Editing a nanobody against HigA

The target is killer suppression protein HigA from Chryseobacterium: MIISFQNKKIREICEDDESGINYLEPEIIQSLKNRLSDFEAAKNMSEIPLGNPTEFSVDKKVYFTIELSKKYKLIFVINNLNLQTSEVLDWTKITRIKITEIHNEQNTSIFT

The starting nanobody, numbered sequentially along its chain, is: EVQLVESGGGLVQAGGSLRLSCVASGINISGNAMAWYRQPPGNERDWVATILEGITYYADSVKGRFTVSRDNAKNTLYLQMNSLEPEDTATYYCWDQRNRIWGQGTLVTVSS

This is the structural model for those sequences.
């Protein structure tokens, strides 16, 4: 799948170990790497093997959560240009995602 | 039978506050994505707020004034509305995304 990032800071945490260690424990950094590897290897969202990916809608926009651990979640959105966000979502059509946030155990962004 | 029942609507002056409740019966809303929508008189239903497991999102027009919350023990969704404006006048509905169920609505009228 194609992975993009909401902002420079989230990209740095996902792509640079030195940046990530300032925000996350090593165990969580490793889990984040494993999830990113799973996303890159998957053809579409239906192929994600781990982390209990869960969809939800905010207005007309679809979000996903995926577990990094019992403590942390990765938040991302669909980034496909022509995908309709009807009530029935076909995960086999989701081939592009944008990572927006990492949330801690209190469901608060790690950037706040 | 499965129902969502909103309450707490009424007439309030601009700058005032109201707290809406949405009580669910026949289903457990714990872990479900829940939302508030509103329908101004003669207009379409607009998204207000969404909550999933404590993760919250708000429409720009209500951000900082409205707070969505839930009490899983009471199977109840809340909307705290502060600094009310005449533009907030609408019938407010709660929505359970998982079960695709609307409440009956509660009318909020904000006078100047």

All structures and changes in binding described here are computed predictions, not laboratory measurements.

Q: Trial 1 changes leucine 52 to threonine and glycine 54 to phenylalanine, both in the binder's CDR2 loop. How does it compare with the start?

A: Predicted affinity is far lower, so the start remains the running best. Leu52 rests against the target's Phe56, while Gly54 only grazes the target's Asn107. The variant has no reliable placement on HigA. Threonine may cover the aromatic ring poorly, or phenylalanine may crowd a spot that previously held no side chain.

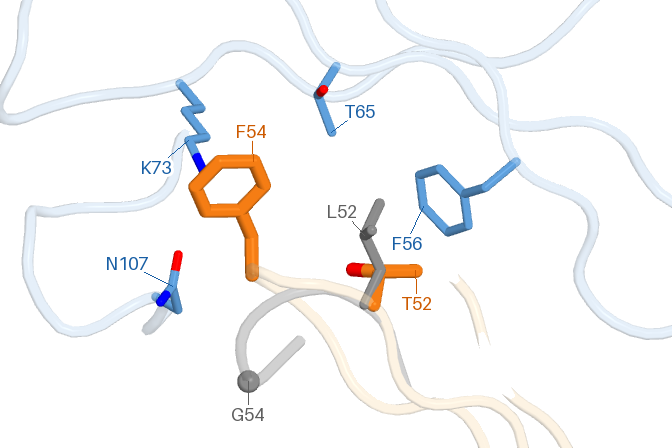
Leucine 52 to threonine and glycine 54 to phenylalanine are overlaid on the earlier pose, with old side chains gray, new ones orange and target residues, including Phe56 and Asn107, blue. Dashes in these pictures mark polar contacts in a single prediction; a bond that most other predictions lack is treated as absent in the text.

Q: Trial 2 changes threonine 50 to isoleucine and tyrosine 57 to proline in CDR2. What happens?

A: The design ranks far lower. In the running best, Thr50 touches the target's Val58, and Tyr57 lies against the target's Phe56, Val58 and Tyr63. No dependable complex emerges after the edits. Proline removes a broad ring and restricts the backbone, a plausible cost, although isoleucine could also contribute.

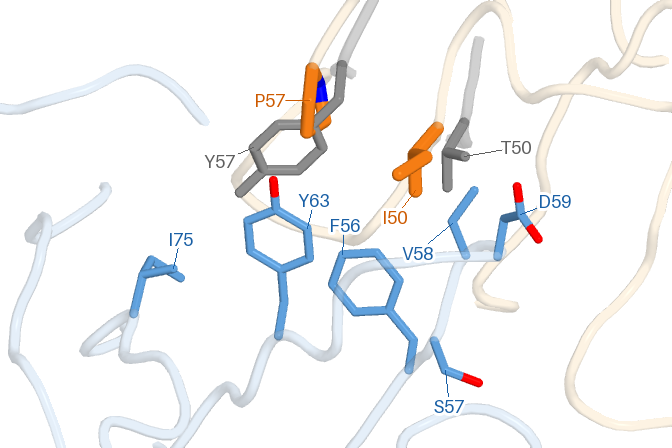
Threonine 50 to isoleucine and tyrosine 57 to proline appear beside target Phe56, Val58 and Tyr63.

Q: What follows in trial 3 from tyrosine 57 to arginine, with glutamine 97 to leucine in CDR3?

A: The pair is expected to hurt greatly, and the binder's position becomes uncertain. Gln97 touches the target's Phe56 and Ser57 and hydrogen bonds to the latter's backbone, which a leucine side chain cannot do. Arginine also brings a charge to the largely nonpolar patch under Tyr57. Either change could account for the loss.

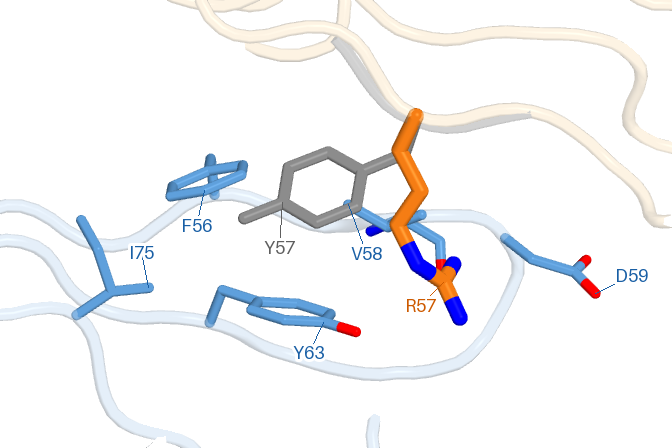
Tyrosine 57 to arginine is overlaid on the earlier pose near target Phe56, Val58 and Tyr63.

Q: Trial 4 combines isoleucine 55 to glutamate with tyrosine 57 to valine, both in CDR2. How does it fare?

A: By the model, it is much less likely to bind. Ile55 normally leans on the target's His103 and Asn107, but the variant yields no trustworthy contacts. Glutamate may be costly to shield from water there, and valine is probably too short to span the surface that tyrosine covers.

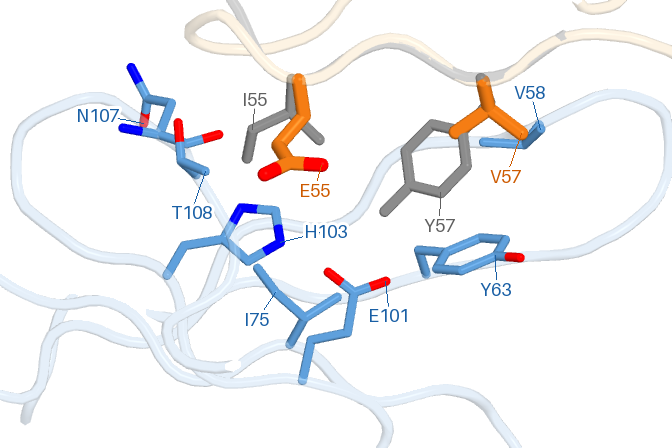
Isoleucine 55 to glutamate and tyrosine 57 to valine are overlaid on the earlier pose near target Val58, Tyr63 and His103.

Q: Trial 5 changes glycine 54 to serine and tyrosine 57 to phenylalanine. Where does it rank?

A: It ranks far lower, without a convincing bound arrangement. Phenylalanine retains the ring that meets the target's Phe56, Val58 and Tyr63, and serine adds only a small side chain near the target's Asn107. The old contacts do not explain so large a drop.

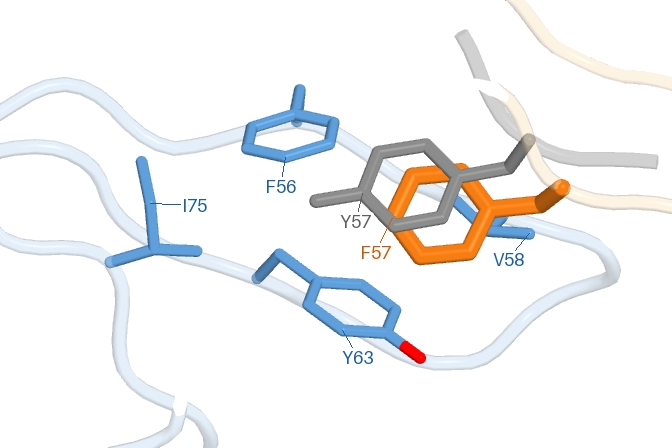
Tyrosine 57 to phenylalanine is shown with target Phe56, Val58, Tyr63 and Ile75.

Q: What is the effect of leucine 52 to glycine and isoleucine 55 to valine in trial 6?

A: Predicted affinity falls steeply, and the model cannot place the binder with confidence. Both edits remove nonpolar bulk, at position 52 against the target's Phe56 and at position 55 against its His103 and Asn107. Gaps may open, and glycine may also loosen the loop.

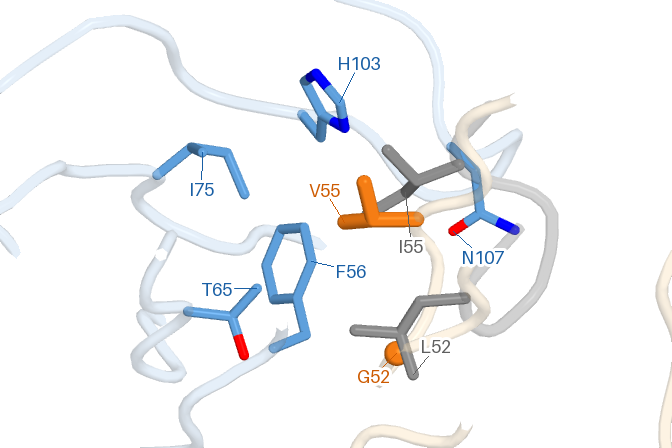
Leucine 52 to glycine and isoleucine 55 to valine appear with target Phe56, His103 and Asn107.

Q: Trial 7 pairs alanine 33 to isoleucine, in CDR1, with tyrosine 57 to methionine. What does the model expect?

A: It expects the edits to hurt badly. Ala33 just brushes the target's Phe56, and without a reliable structure it is unclear whether isoleucine fits there. Methionine is hydrophobic but flexible, so it may be a poor substitute for a flat ring against the target's Phe56 and Tyr63.

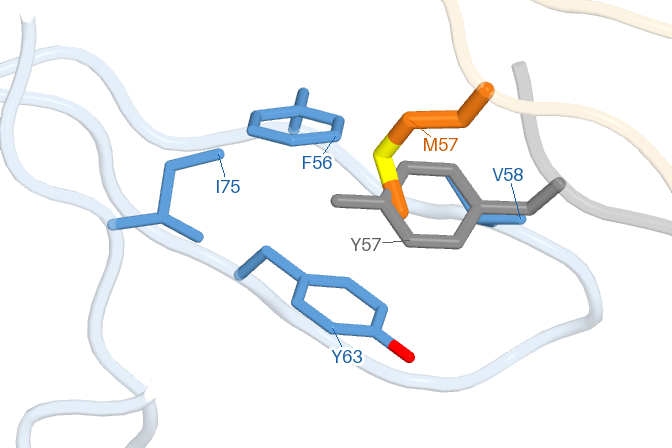
Tyrosine 57 to methionine is drawn beside target Phe56, Val58 and Tyr63.

Q: In trial 8, the edits are tyrosine 57 to leucine and glutamine 97 to alanine. What is the result?

A: The variant ranks far below the running best, still the starting design, and its docking is unresolved. Leucine offers less surface to the target's aromatic patch, while alanine has no polar group to reach the backbone of the target's Ser57. Both losses may matter.

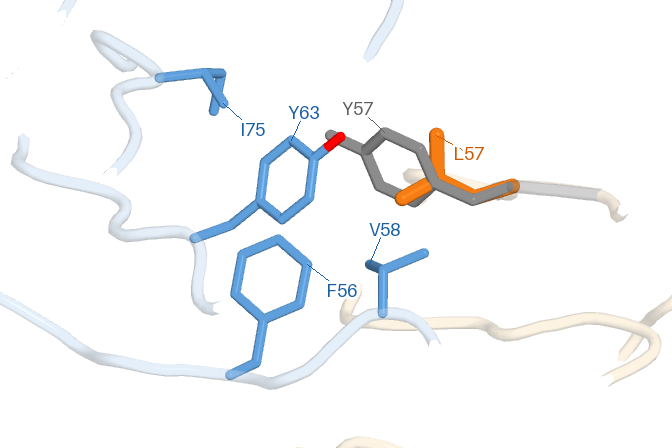
Tyrosine 57 to leucine is overlaid on the earlier pose near target Phe56, Val58 and Tyr63.

Q: Trial 9 changes glutamine 97 to aspartate and arginine 98 to lysine in CDR3. How does it fare?

A: Predicted affinity is higher, and both edits enter the running best. Asp97 gives up glutamine's contact with the target's Phe56 but still touches the target's Ser57 and hydrogen bonds to its backbone. Position 98 has no consistent partner before or after. Elsewhere, the binder's Ala33 settles against Phe56, and its Ile55 trades the target's Asn107 for the hydrophobic Ile75. A shorter polar residue at 97 may allow a snugger fit, though neither edit is tested alone.

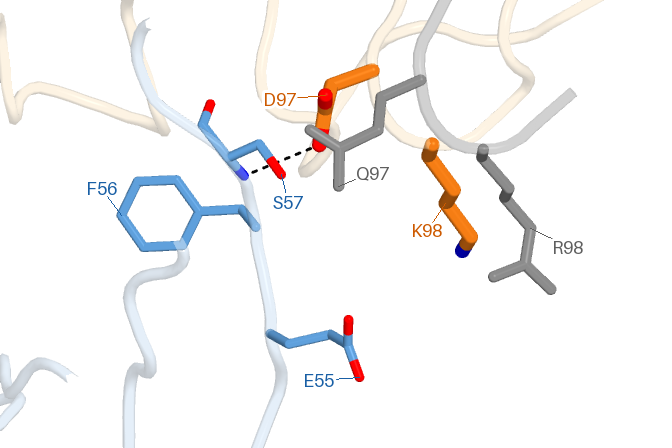
Glutamine 97 to aspartate and arginine 98 to lysine appear with target Glu55, Phe56 and Ser57.

Q: Trial 10 changes tyrosine 57 to histidine and, in CDR3, arginine 100 to serine. What happens?

A: The design ranks far lower, and the binder docks differently. His57 meets the target's Pro49 instead of its Phe56, Val58 and Tyr63. Arg100's salt bridge to the target's Glu87 disappears, with Ser100 touching the target's Glu27 and hydrogen bonding to its Ser69. These new contacts apparently do not compensate for the old ones.

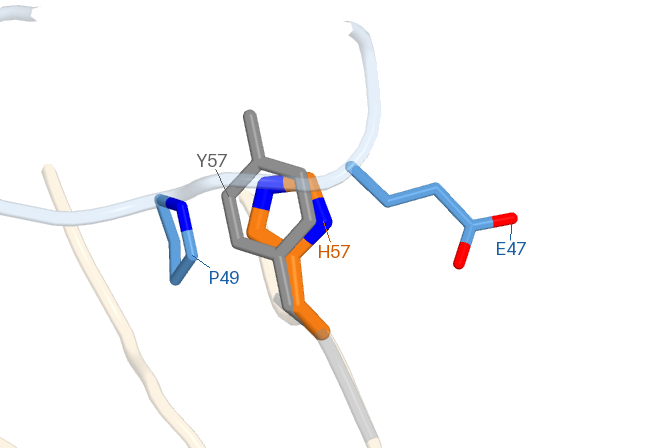
Tyrosine 57 to histidine is shown near target Glu47 and Pro49, with the old binder overlaid on the variant's pose.

Q: How do isoleucine 55 to serine and arginine 100 to histidine perform in trial 11?

A: They make binding much less likely, by the model, which finds no credible arrangement. Serine probably cannot replace Ile55's packing against the target's Ile75 and His103. Histidine, shorter than arginine and mostly neutral, is unlikely to preserve the salt bridge to the target's Glu87.

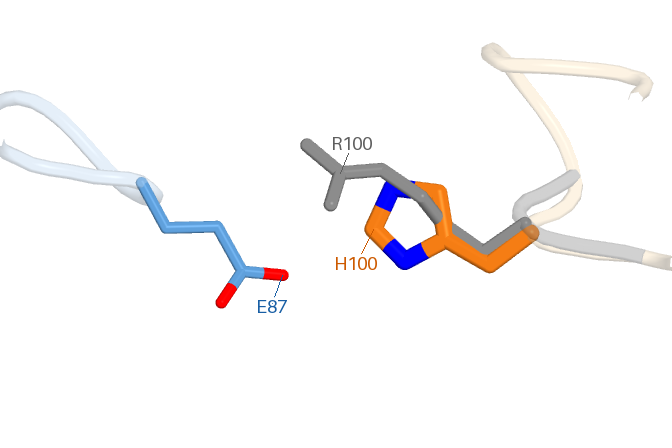
Arginine 100 to histidine is overlaid on the earlier pose beside target Glu87.

Q: Trial 12 changes leucine 52 to isoleucine and isoleucine 55 to phenylalanine. Where does it rank?

A: It ranks far lower, and its contacts cannot be read reliably. Both positions remain hydrophobic, which suggests that shape matters too. Isoleucine branches closer to the backbone than leucine and may meet the target's Phe56 awkwardly, while phenylalanine may be too large beside the target's Ile75 and His103.

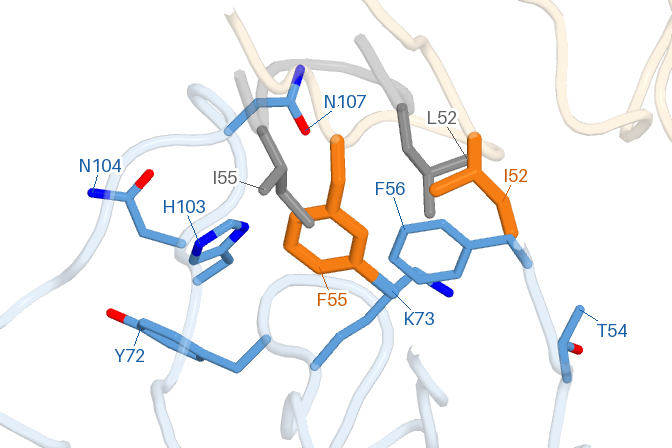
Leucine 52 to isoleucine and isoleucine 55 to phenylalanine are drawn with target Phe56, Lys73 and His103.

Q: Trial 13 combines glutamate 53 to tyrosine with isoleucine 55 to glutamate in CDR2. What is the effect?

A: The combination is expected to hurt severely, leaving no well-defined complex. Glu53 forms a salt bridge with the target's Lys73, which neutral tyrosine cannot retain. As in trial 4, glutamate at 55 also puts a charge where a nonpolar side chain packs, a possible second penalty.

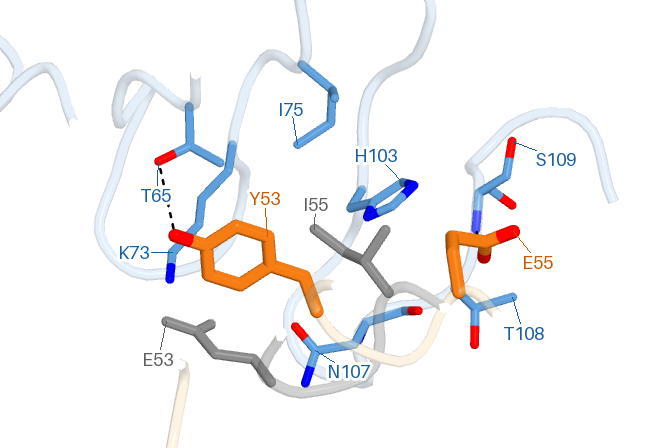
Glutamate 53 to tyrosine and isoleucine 55 to glutamate appear beside target Lys73, Ile75 and His103.

Q: What comes of alanine 33 to isoleucine and isoleucine 55 to tyrosine in trial 14?

A: Predicted affinity is much lower. Ala33 already contacts the target's Phe56 in the running best, and Ile55 fits against the target's Ile75 and His103. Enlarging both may push the surfaces apart, although the modelled complex is too uncertain to show this.

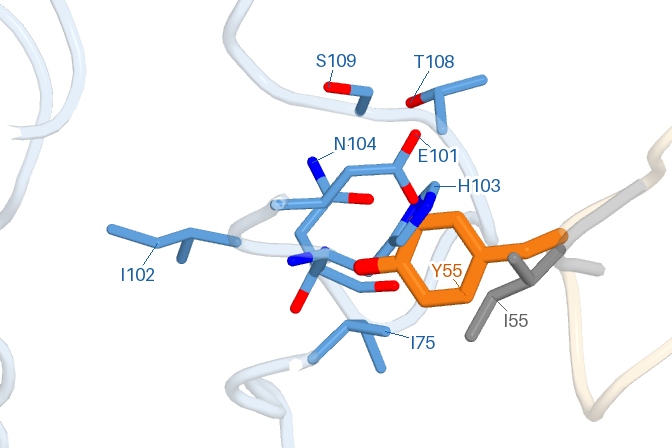
Isoleucine 55 to tyrosine is overlaid on the earlier pose near target Ile75, Glu101 and His103.

Q: Trial 15 changes aspartate 97 to valine and arginine 100 to asparagine. How does it compare?

A: It ranks far below the running best and lacks a dependable pose. Valine's side chain cannot hydrogen bond to the backbone of the target's Ser57, and asparagine has no charge to pair with the target's Glu87. CDR3 probably loses both polar attachments.

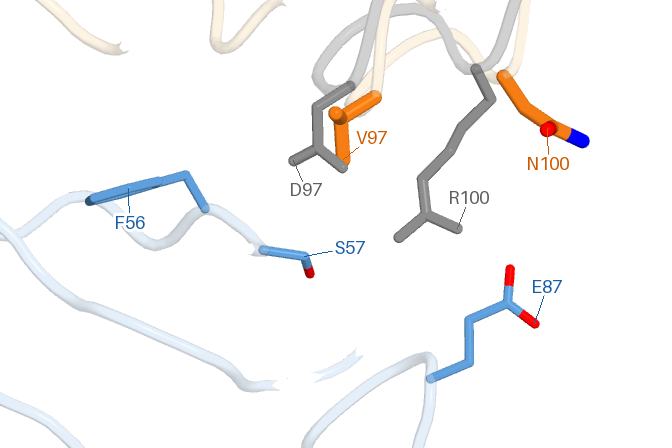
Aspartate 97 to valine and arginine 100 to asparagine are overlaid on the earlier pose near target Ser57 and Glu87.

Q: Trial 16 pairs glutamate 53 to tyrosine with isoleucine 55 to asparagine. What does the model expect?

A: It rates binding as far less likely and settles on no clear placement. The charge facing the target's Lys73 is again removed, and a polar amide replaces the hydrocarbon against the target's Ile75 and His103. Since asparagine is neutral, the added charge at 55 is probably not the whole explanation for trial 13.

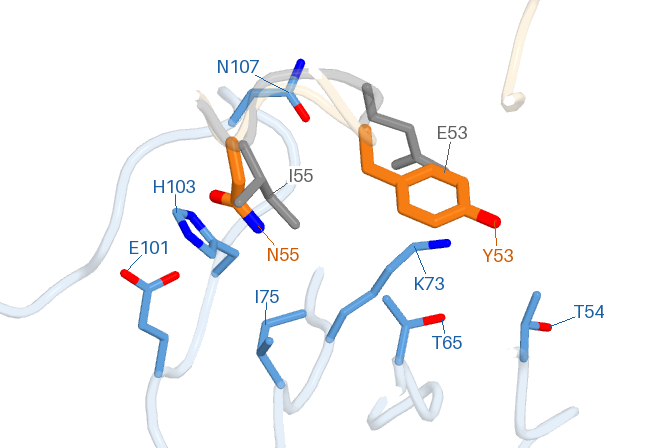
Glutamate 53 to tyrosine and isoleucine 55 to asparagine are overlaid on the earlier pose near target Lys73, Ile75 and His103.

Q: What follows from leucine 52 to phenylalanine and glycine 54 to serine in trial 17?

A: The edits are expected to help, and both join the running best. Phe52 keeps the contact with the target's Phe56, now ring against ring. Where glycine only skims the target's Asn107, Ser54 hydrogen bonds to the target's His103 and Glu105, including the backbone of Glu105, and nestles against that residue.

The binder's Tyr57 gains packing and a hydrogen bond with the target's Glu101, and its framework Tyr37 bonds to the target's Asp59. In exchange, Ala33 eases away from the target's Phe56 and Asp97 releases the target's Ser57. The new polar network plausibly outweighs these losses. Ser54 also appears in trial 5, so any benefit from it seems to depend on the surrounding residues.

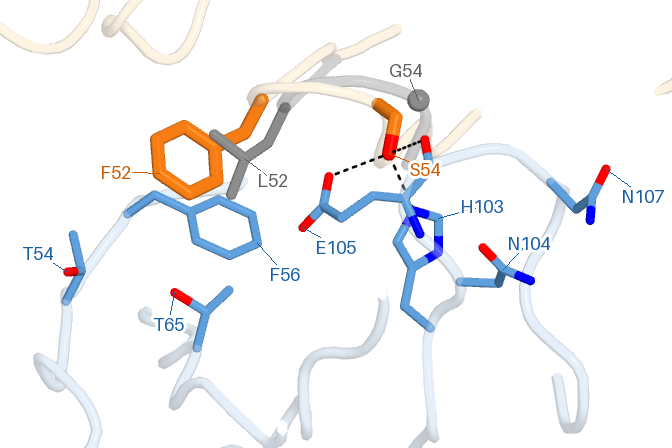
Leucine 52 to phenylalanine and glycine 54 to serine are shown with target Phe56, His103 and Glu105.

Q: Trial 18 changes phenylalanine 52 to leucine and serine 54 to glutamate. How does it fare?

A: Predicted affinity is far lower. Leu52 still meets the target's Phe56, but Glu54 lies against the target's Asn107 without serine's hydrogen bonds. The binder's Tyr37 and Tyr57 lose their hydrogen bonds too, and Ile55 leaves the target's Ile75, although Ala33 and Asp97 recover their earlier contacts. Glutamate may be too long here, or repelled by the target's Glu105, but its effect cannot be separated from the loss of the ring at 52.

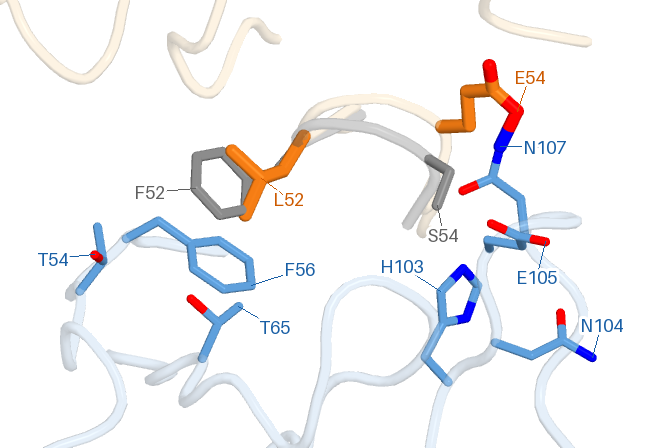
Phenylalanine 52 to leucine and serine 54 to glutamate appear with target Phe56, Glu105 and Asn107.

Q: Trial 19 changes alanine 33 to threonine and tyrosine 57 to glutamate. What is the result?

A: The design ranks far lower, with no secure placement. Ala33 only lightly touches the target's Phe56 and Ser57, so threonine's role is unclear. Glutamate removes the ring lying on the target's Phe56, Val58 and Tyr63, and may repel the target's Glu101, tyrosine's hydrogen bond partner.

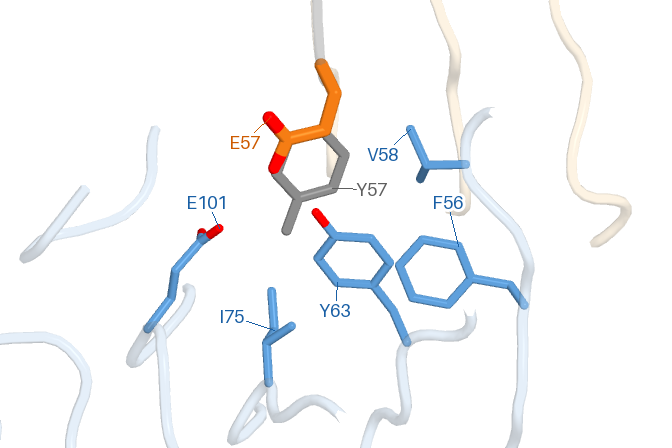
Tyrosine 57 to glutamate is overlaid on the earlier pose near target Phe56, Tyr63 and Glu101.

The overall best is the design from trial 17, carrying leucine 52 to phenylalanine, glycine 54 to serine, glutamine 97 to aspartate and arginine 98 to lysine. It ranks far higher than the start, and its interface is predicted with moderate confidence.

Its sequence is: EVQLVESGGGLVQAGGSLRLSCVASGINISGNAMAWYRQPPGNERDWVATIFESITYYADSVKGRFTVSRDNAKNTLYLQMNSLEPEDTATYYCWDDKNRIWGQGTLVTVSS

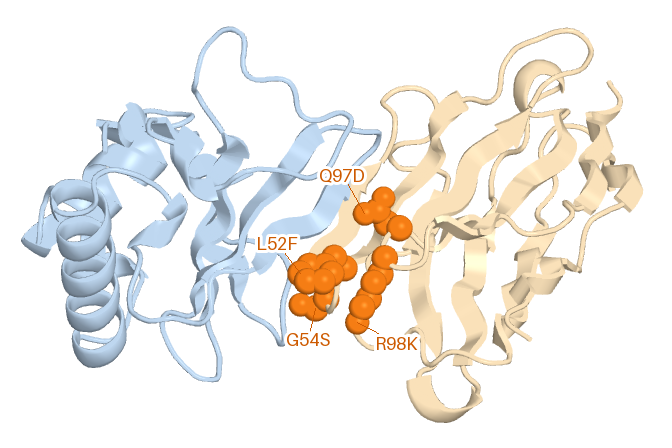
The whole final complex shows the target in pale blue and the binder in pale orange, with side chains that differ from the start as orange spheres.

Against HigA, the predictions favor a binder whose CDR2 covers the hydrophobic strand surface around the target's Phe56 and makes polar contacts along its edge. Phe52, Ile55 and Tyr57 all meet that ring, with Ile55 extending to the target's Ile75 and His103, and Tyr57 to its Val58, Tyr63 and Glu101. A small hydrogen-bonding serine at 54, alongside Phe52, suits the target's His103 and Glu105. An acidic residue at 53 pairs with the target's Lys73, though it also sits near the like charge of Glu105. The binder's Thr50 and framework Tyr37 and Trp47 add support around the target's Val58 and Asp59. In CDR3, Asp97 and Lys98 are favored as a pair, although neither holds a steady contact in the final complex.

The predictions disfavor replacing Tyr57 or Ile55, removing the charge at 53 or 100, enlarging Ala33, and putting a bulky or acidic residue at 54. Because every trial changes two residues, these cautions rest on combinations, and the pattern is most consistent for keeping tyrosine at 57 and isoleucine at 55.